Mutational analysis of a minibinder against a sensory rhodopsin transducer

The target was a sensory rhodopsin transducer from Chloroflexota, or possibly one domain of it.

Target sequence: MSPDGAAVWFIPDAYLARPAGDDPVYKNHEAICILNTTDADADIRLDLYFADREPVEDVRITVSAKRCVHVRMDDPAQIGGCVIPFDTPYGVRVRSSVPIIVQYSRMYATTHNISLMTTMAHAVD

Starting binder: NEDYSEEEILKLIKEAIEKKDVERLAELVKYAQKDPKYSKKIKRKIVNALSEFFYKNPEYFSYYYKYQ

Here is the predicted structure of the unmutated complex.
């Protein structure tokens, strides 16, 4: 049977915007959404690539069997203690021990506007 | 054994940032993030300060994570 998803995914346009203020309702968000439909835990490694600095690789996350999680890139506790630089374009390679499905999203919120962008990551067979 | 108030830990972190003392900065951040006495608000301020540090100082980003 063909697997659901793929083991390697790419997100070439990630960006963590600096917070605009302390508004608890309208906060900027950045998330990598991971769907694990398999019977095994997904051991995931995130590799972060930048235009102007050396990459940081092997950021570890686990997504339990039969779970869908939204991994917040602005919360170091969810990405192995990694703190993403503000206002810096980066790319993400997502490597998984089992086939997964990956979506990327970010939300820019101001007092006047909310903008949401979402896309499927690019899978490599 | 060090027991820093919220104001003291923020001051020490700012000083480490000013000096670009990455080893000290990593030690302070690790300490502050693990200690349950620090509020979520203070822990967020520390994370934001570090995100700003990496924005301004790209050469220290991968180097910092050698001390994690």
């Amino acid at each position: 049977m063909s697997p659901d998803g793929a083991a390697v995914w790419f997100i070439p346009d990630a960006y963590l915007a600096r917070p605009a203020g302390d508004d608890p309702v309208y906060k900027n968000h950045e998330a990598i959404c991971i769907l694990n439909t398999t019977d095994a835990d997904a051991d995931i490694r995130l590799d972060l690539y930048f235009a102007d600095r050396e990459p940081v690789e092997d950021v570890r996350i686990t997504v339990s069997a039969k779970r869908c999680v939204h991994v917040r890139m602005d919360d170091p506790a969810q990405i192995g203690g990694c703190v993403i630089p503000f206002d810096t374009p980066y790319g993400v390679r997502v490597r998984s021990s089992v086939p997964i499905i990956v979506q990327y999203s970010r939300m820019y919120a101001t007092t006047h506007n909310i903008s949401l962008m979402t896309t499927m990551a690019h899978a490599v067979d | 054994n060090e027991d820093y108030s919220e104001e003291e830990i923020l001051k020490l972190i700012k000083e480490a940032i000013e000096k670009k003392d990455v080893e000290r900065l990593a030690e302070l951040v690790k300490y502050a993030q693990k200690d349950p006495k620090y509020s979520k608000k203070i822990k967020r301020k520390i994370v934001n300060a570090l995100s700003e540090f990496f924005y301004k100082n790209p050469e220290y980003f991968s180097y910092y994570y050698k001390y994690q």

Nothing was assayed, and all structures and effects on binding are computed predictions.

The first variant combined Q33→W and F54→L in the starting binder, which served as the reference. Q33 in helix 2 had no steady contact, whereas F54 in helix 3 packed against target V83 and P85 and hydrogen-bonded through its backbone to target R53. As a result of these mutations, predicted affinity decreased. No reliable pose emerged, leaving the cause open.

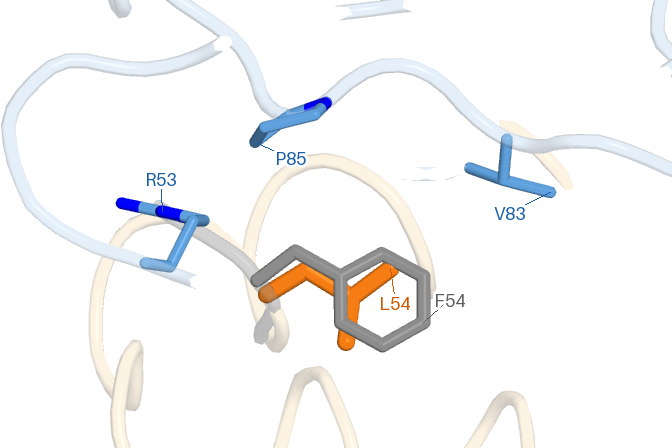
F54→L beside target R53, V83 and P85, with the old side chain gray, the new one orange and target residues blue. Throughout, dashed lines are the polar contacts of just the one model drawn; the text counts only contacts that most of the models share.

Y55→F and P58→D altered a helix 3 tyrosine lying against target F86 and D87, and a helix 4 proline touching target D52 and R53. These changes sharply decreased the binder's predicted affinity. Its placement was uncertain, but an aspartate near target D52 may have been repelled.

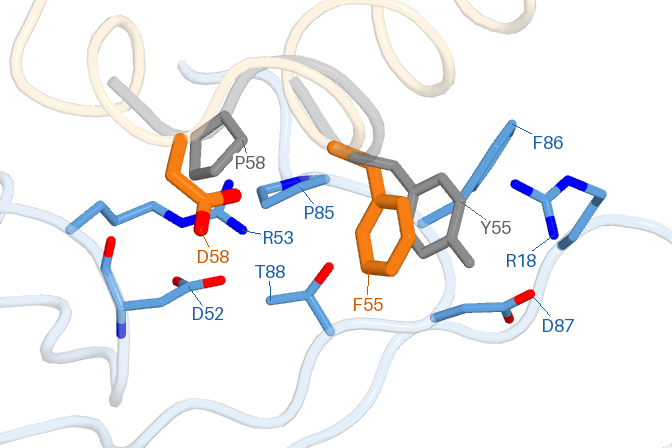
Y55→F and P58→D, laid onto the reference pose, near target D52, R53, F86 and D87.

P58→Q replaced the same proline, while F61→L removed a helix 4 ring nestled among target F50, R53, V56 and P85. Once both were made, the binder was expected to grip the target far more loosely than the reference. No dependable pose was found; leucine may have filled this largely nonpolar site less well than a flat ring.

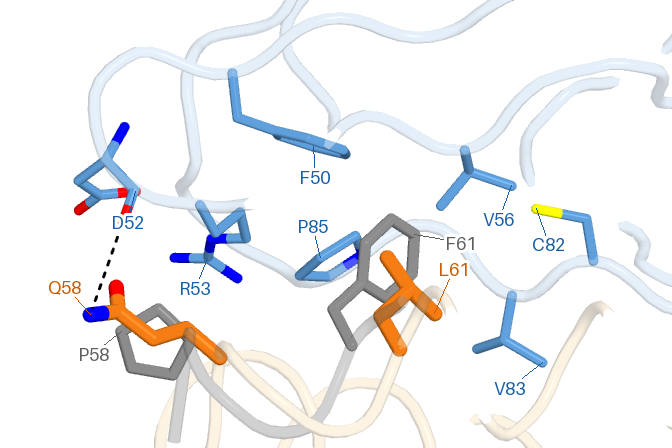
F61→L and P58→Q near target F50, D52, R53, V56 and P85.

F61→A was paired with S51→N. S51 in helix 3 had hydrogen-bonded to the backbone of target I84, and met target F86 through both packing and a backbone-to-backbone bond. This variant was predicted to bind far less avidly. The complex could not be modelled with confidence, though alanine would presumably leave much of the ring's site empty.

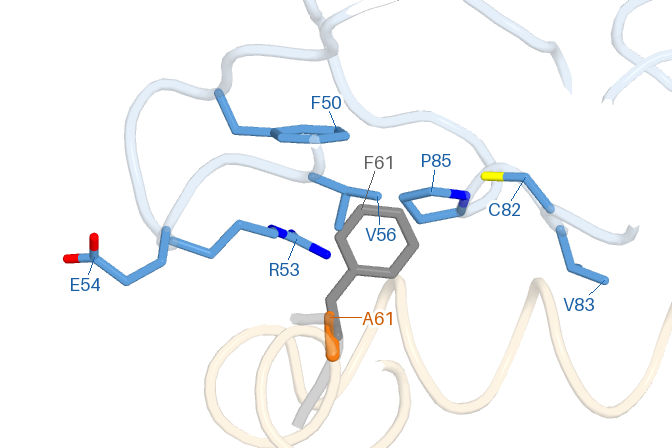
F61→A, laid onto the reference pose, among target F50, R53, V56 and P85.

Q33→W and F54→L returned with V47→T, at a helix 3 valine touching target P76 and V83. With these three mutations, computed affinity fell. W33 and T47 both met target P76, and L54 kept the phenylalanine's partners. Binder E52 gained target F86, but binder P58 and S62 lost their packing on target D52, R53 and E54, suggesting that helix 4 had shifted.

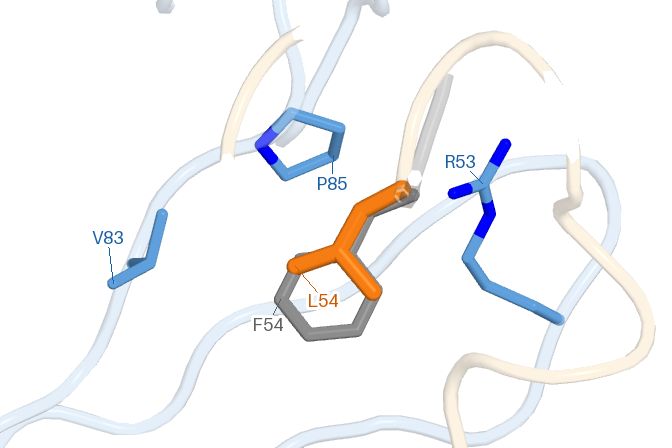
F54→L beside target R53, V83 and P85.

S51→A and F54→Q changed the residues lying along target V83 to F86. The pair lowered the binder's predicted affinity. A51, lacking a hydroxyl, lost the bond to target I84, and Q54 exchanged packing on target V83 for a hydrogen bond to its backbone. Binder P58 and S62 again lost contact, so the new bond probably did not repay the losses.

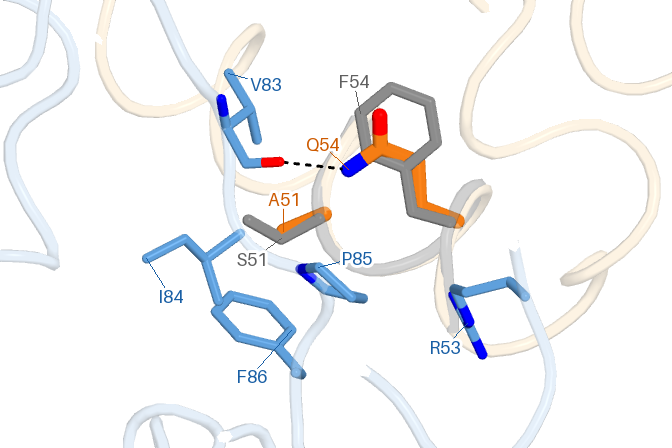
S51→A and F54→Q beside target R53 and V83 to F86.

V47→F and P58→Y placed aromatic rings where valine had touched target P76 and V83, and proline target D52 and R53. The resulting binder was expected to hold the target much more loosely. Crowding at either site was plausible, but no trustworthy pose was available to show it.

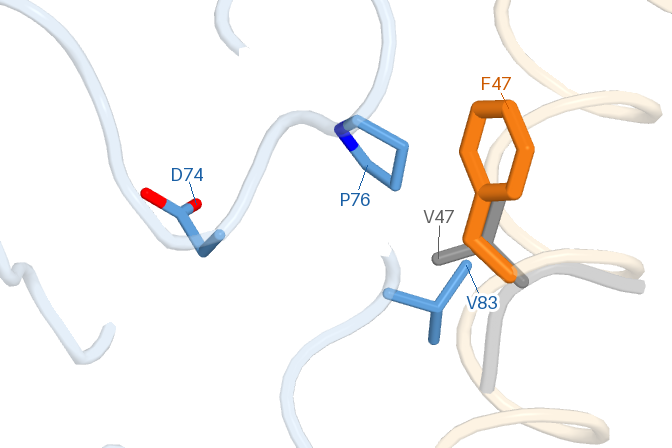
V47→F near target D74, P76 and V83.

R44→A removed a helix 3 arginine that hydrogen-bonded to the backbone of target D74, and Y55→H replaced the ring against target F86 and D87. The variant was predicted to bind much less avidly. Its pose was unresolved; alanine could not supply the arginine's side-chain bonding, and histidine offered less nonpolar surface than tyrosine.

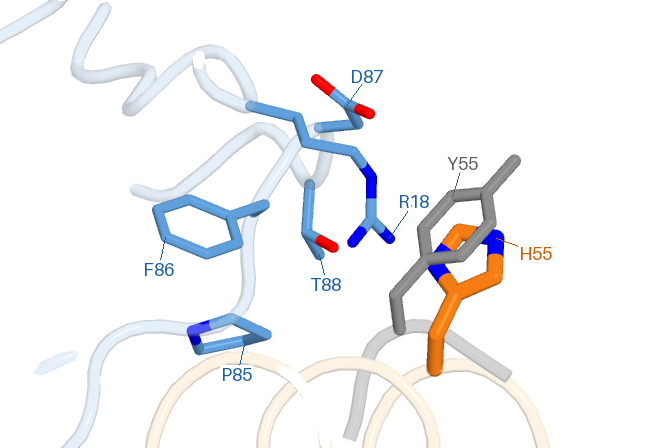
Y55→H near target R18, F86 and D87.

S51→D and F54→M altered the serine bonded to target I84 and the ring on target V83 and P85. Predicted affinity decreased as a result. No convincing pose was obtained, although a carboxylate, which cannot donate a hydrogen bond, might suit this stretch of target backbone poorly.

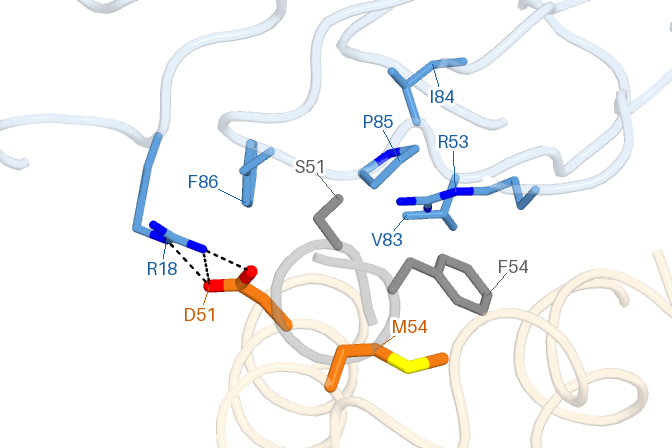
S51→D and F54→M near target R53 and V83 to F86.

S51→Q and F54→L changed the same two contact residues. Together they greatly reduced the binder's computed affinity. The binder could not be placed reliably, so neither mutation could be singled out.

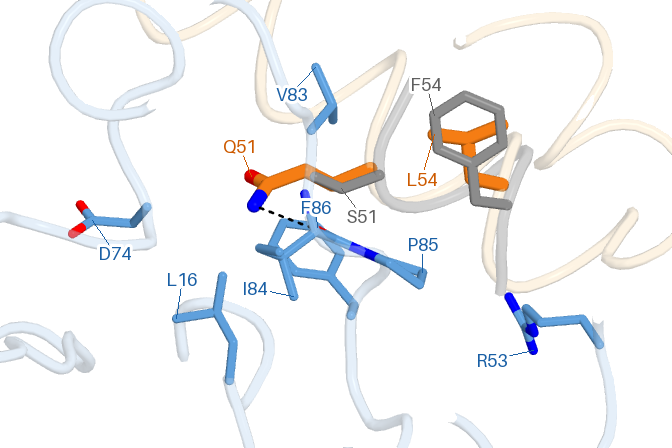
S51→Q and F54→L near target R53 and V83 to F86.

Y31→D and Q33→W, at helix 2 positions without steady contacts, were combined with V47→T beside target P76 and V83. With these in place, the binder was expected to grip more tightly, and it became the reference. W33 spread over target P76, A77, G81 and V83, T47 kept only P76, and D31 made no steady contact. Binder S51 gained target P85, while binder P58 lost target D52. The broad indole plausibly covered unused surface, but it had also appeared in less favorable variants containing F54→L, and its contribution was not isolated.

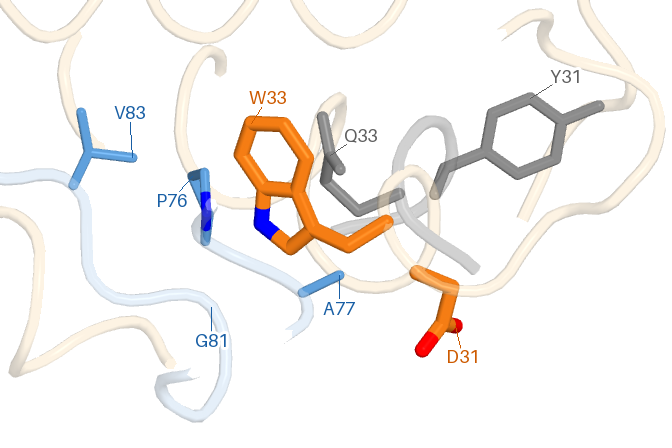
Q33→W and Y31→D, with the old binder laid onto the new pose, and target P76, A77, G81 and V83.

Y64→F and Y65→H altered helix 4. Y64 had no steady partner, while Y65 packed against target V56 and C82 and hydrogen-bonded to the backbone of target V83. This variant was predicted to bind far more avidly and replaced the reference. H65 kept the tyrosine's contacts, F64 only grazed target G81 and V83, and binder K34 reached target A77. A smaller ring at 65 may have seated better, though these modest changes hardly explained so large a gain.

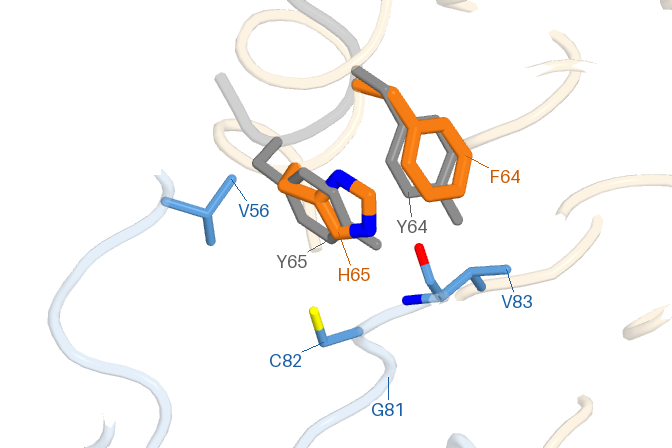
Y65→H and Y64→F near target V56, G81, C82 and V83.

S51→Q, F61→H and H65→Q changed the residues against target I84 to F86, the site around target F50, and target V56, C82 and V83, respectively. Predicted affinity held, and the reference was retained. Q51 preserved the serine's hydrogen bonds, showing that a longer side chain could be accommodated. H61 kept the ring's packing and added bonds to target R53 and the V83 backbone. Q65 lost its bond to target V83 and binder F54 lost target P85, so gains and losses may have cancelled.

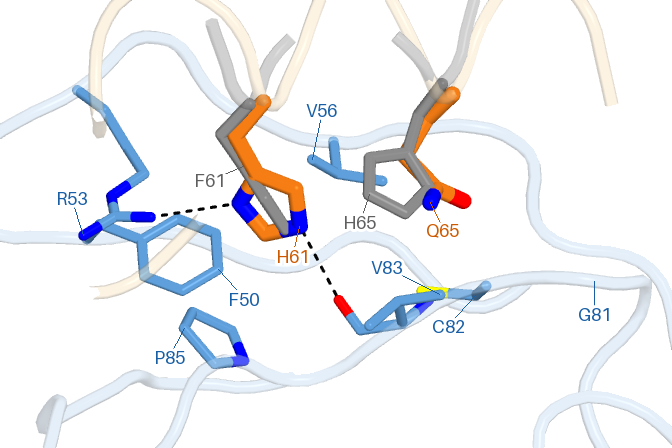
F61→H and H65→Q among target F50, R53, V56, C82, V83 and P85.

F54→E and F61→I removed both rings that packed on target P85. The changes greatly decreased the binder's predicted affinity, and no credible pose remained. Charge against nonpolar target residues was probably costly, and branched isoleucine may have been a poor substitute for a flat ring.

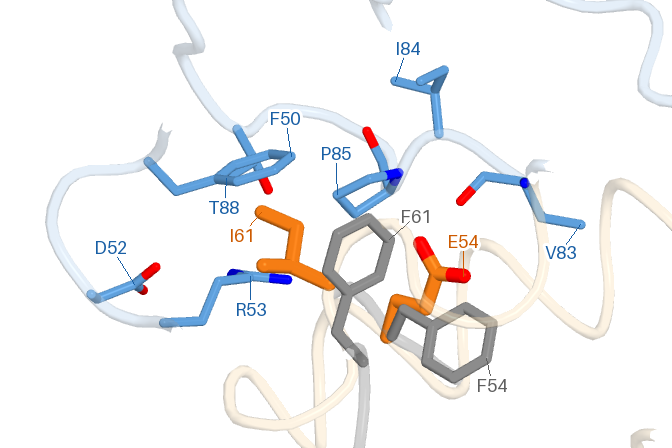
F61→I and F54→E, laid onto the reference pose, near target F50, R53, V83 and P85.

L50→K and F54→K replaced helix 3 residues that both rested on target V83. Once they were made, the expected grip was far looser. The pose was uncertain, but burying lysines against valine, close to the positive target R53, would likely be unfavorable.

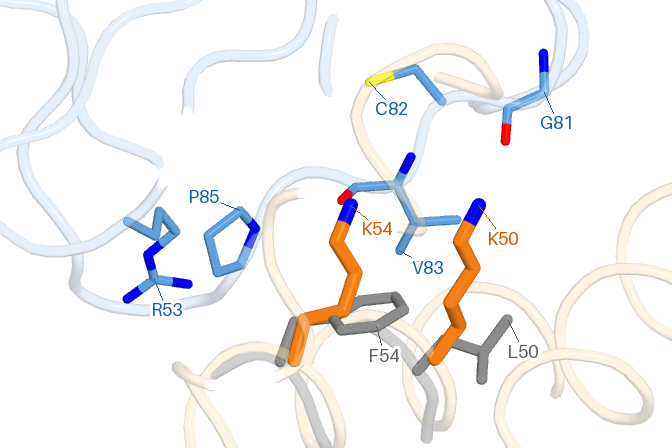
F54→K and L50→K, laid onto the reference pose, near target R53, V83 and P85.

L50→M altered the leucine on target V83, and H65→N the histidine against target V56, C82 and V83. The binder was predicted to bind more avidly and was carried forward as the reference. M50 still covered target V83, while N65 touched only target V56. Binder P58 regained target D52, and binder S62 and Q68 bonded to the backbones of target E54 and G81, respectively. The smaller residue at 65 may have let helix 4 settle, although methionine could also have contributed.

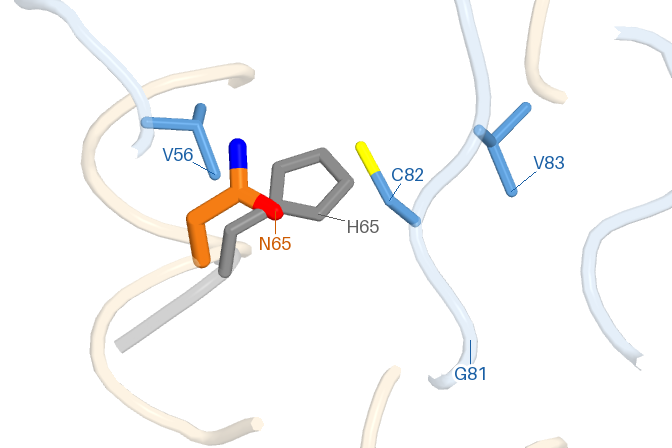
H65→N near target V56, G81, C82 and V83.

F54→L, at the ring on target V83 and P85, was next combined with N65→Y, at the asparagine touching target V56. As a result, computed affinity dropped steeply. L54 kept its partners, and Y65 packed on target V56, V59 and C82 and bonded to the backbone of target D58. However, binder K34 lost target A77, P58 lost target D52, and S62 lost its bond to target E54. The bulky tyrosine may have won its contacts by displacing the binder.

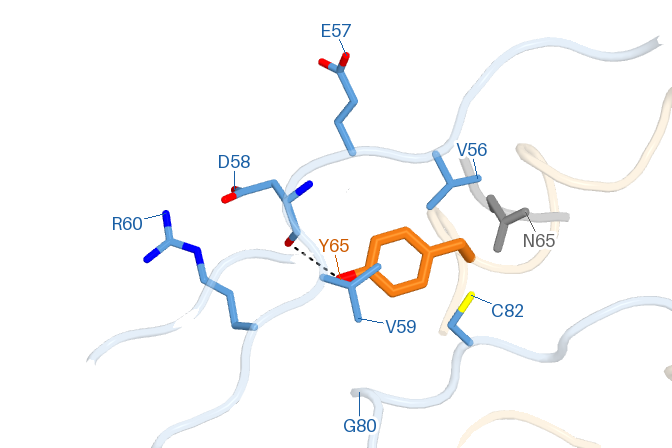
N65→Y near target V56, D58, V59 and C82.

M50→L and F54→L changed two residues covering target V83. The pair left the binder's predicted affinity essentially unaltered, and the reference stood. Both leucines retained the earlier contacts, while binder S62 switched its backbone partner from target E54 to P55. Leucine at 54 was thus tolerable here, which pointed toward Y65 as the likelier cause of the preceding loss, although position 50 also differed.

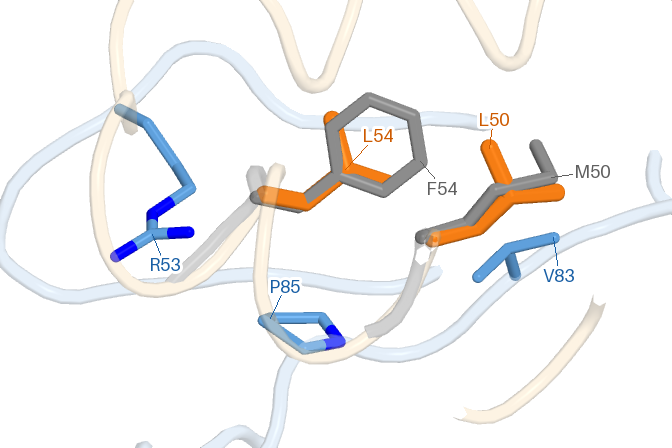
F54→L and M50→L beside target R53, V83 and P85.

R44→K was paired with F61→H, at the ring beside target F50. In the reference, R44 formed a salt bridge and a hydrogen bond with target D74 but lay near the like-charged target R72. The variant was expected to grip about as tightly as the reference and was not adopted. K44 kept the salt bridge and avoided target R72, but lost the bond to the D74 backbone. H61 again bonded to target R53 and V83, while losing target V56, and binder F54 lost target P85. These exchanges apparently balanced.

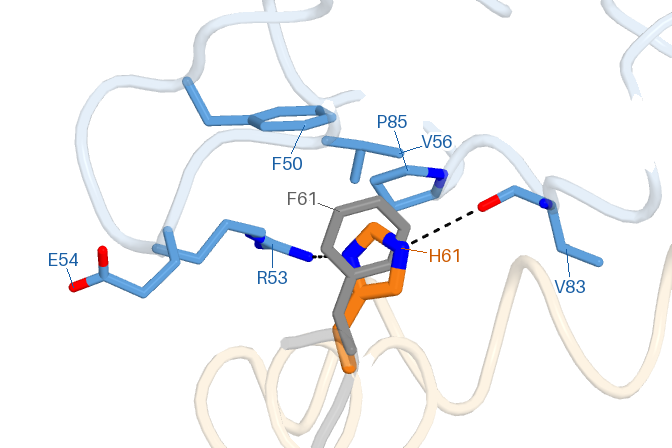
F61→H among target F50, R53, V56, V83 and P85.

The best design overall carried Y31→D, Q33→W, V47→T, L50→M, Y64→F and Y65→N. It had a confidently modelled interface and was predicted to bind far more strongly than the starting binder.

Final binder: NEDYSEEEILKLIKEAIEKKDVERLAELVKDAWKDPKYSKKIKRKITNAMSEFFYKNPEYFSYFNKYQ

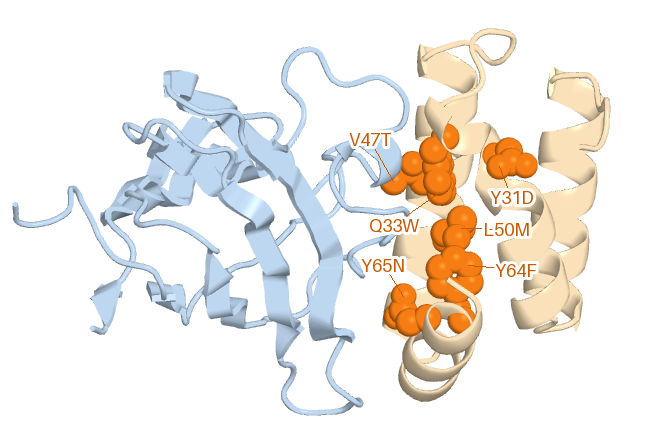
The final complex, with the target pale blue, the binder pale orange and side chains that differ from the start as orange spheres.

Taken together, the predictions favored nonpolar cover over the target loop from V83 to F86, supported by hydrogen bonds to its backbone. Methionine or leucine suited binder position 50, and phenylalanine suited 54, with leucine tolerated in one background. Position 51 accepted serine or, in one combination, glutamine, each bonding to target I84. Position 61 favored a flat ring, phenylalanine or histidine, against target F50, R53 and P85. Around this core, the preferred designs placed tryptophan at 33 and threonine at 47 against target P76, a positive residue at 44 beside target D74, and phenylalanine at 64 with histidine or asparagine at 65. Binder E52 remained paired with target R18.

Because mutations were always combined, the features to avoid were inferred less securely. The predictions disfavored variants with charge at 50, 51 or 54, aliphatic residues at 61, a ring at 47, replacement of Y55 or P58, or a return to tyrosine at 65, where added local contacts came with losses elsewhere in the interface.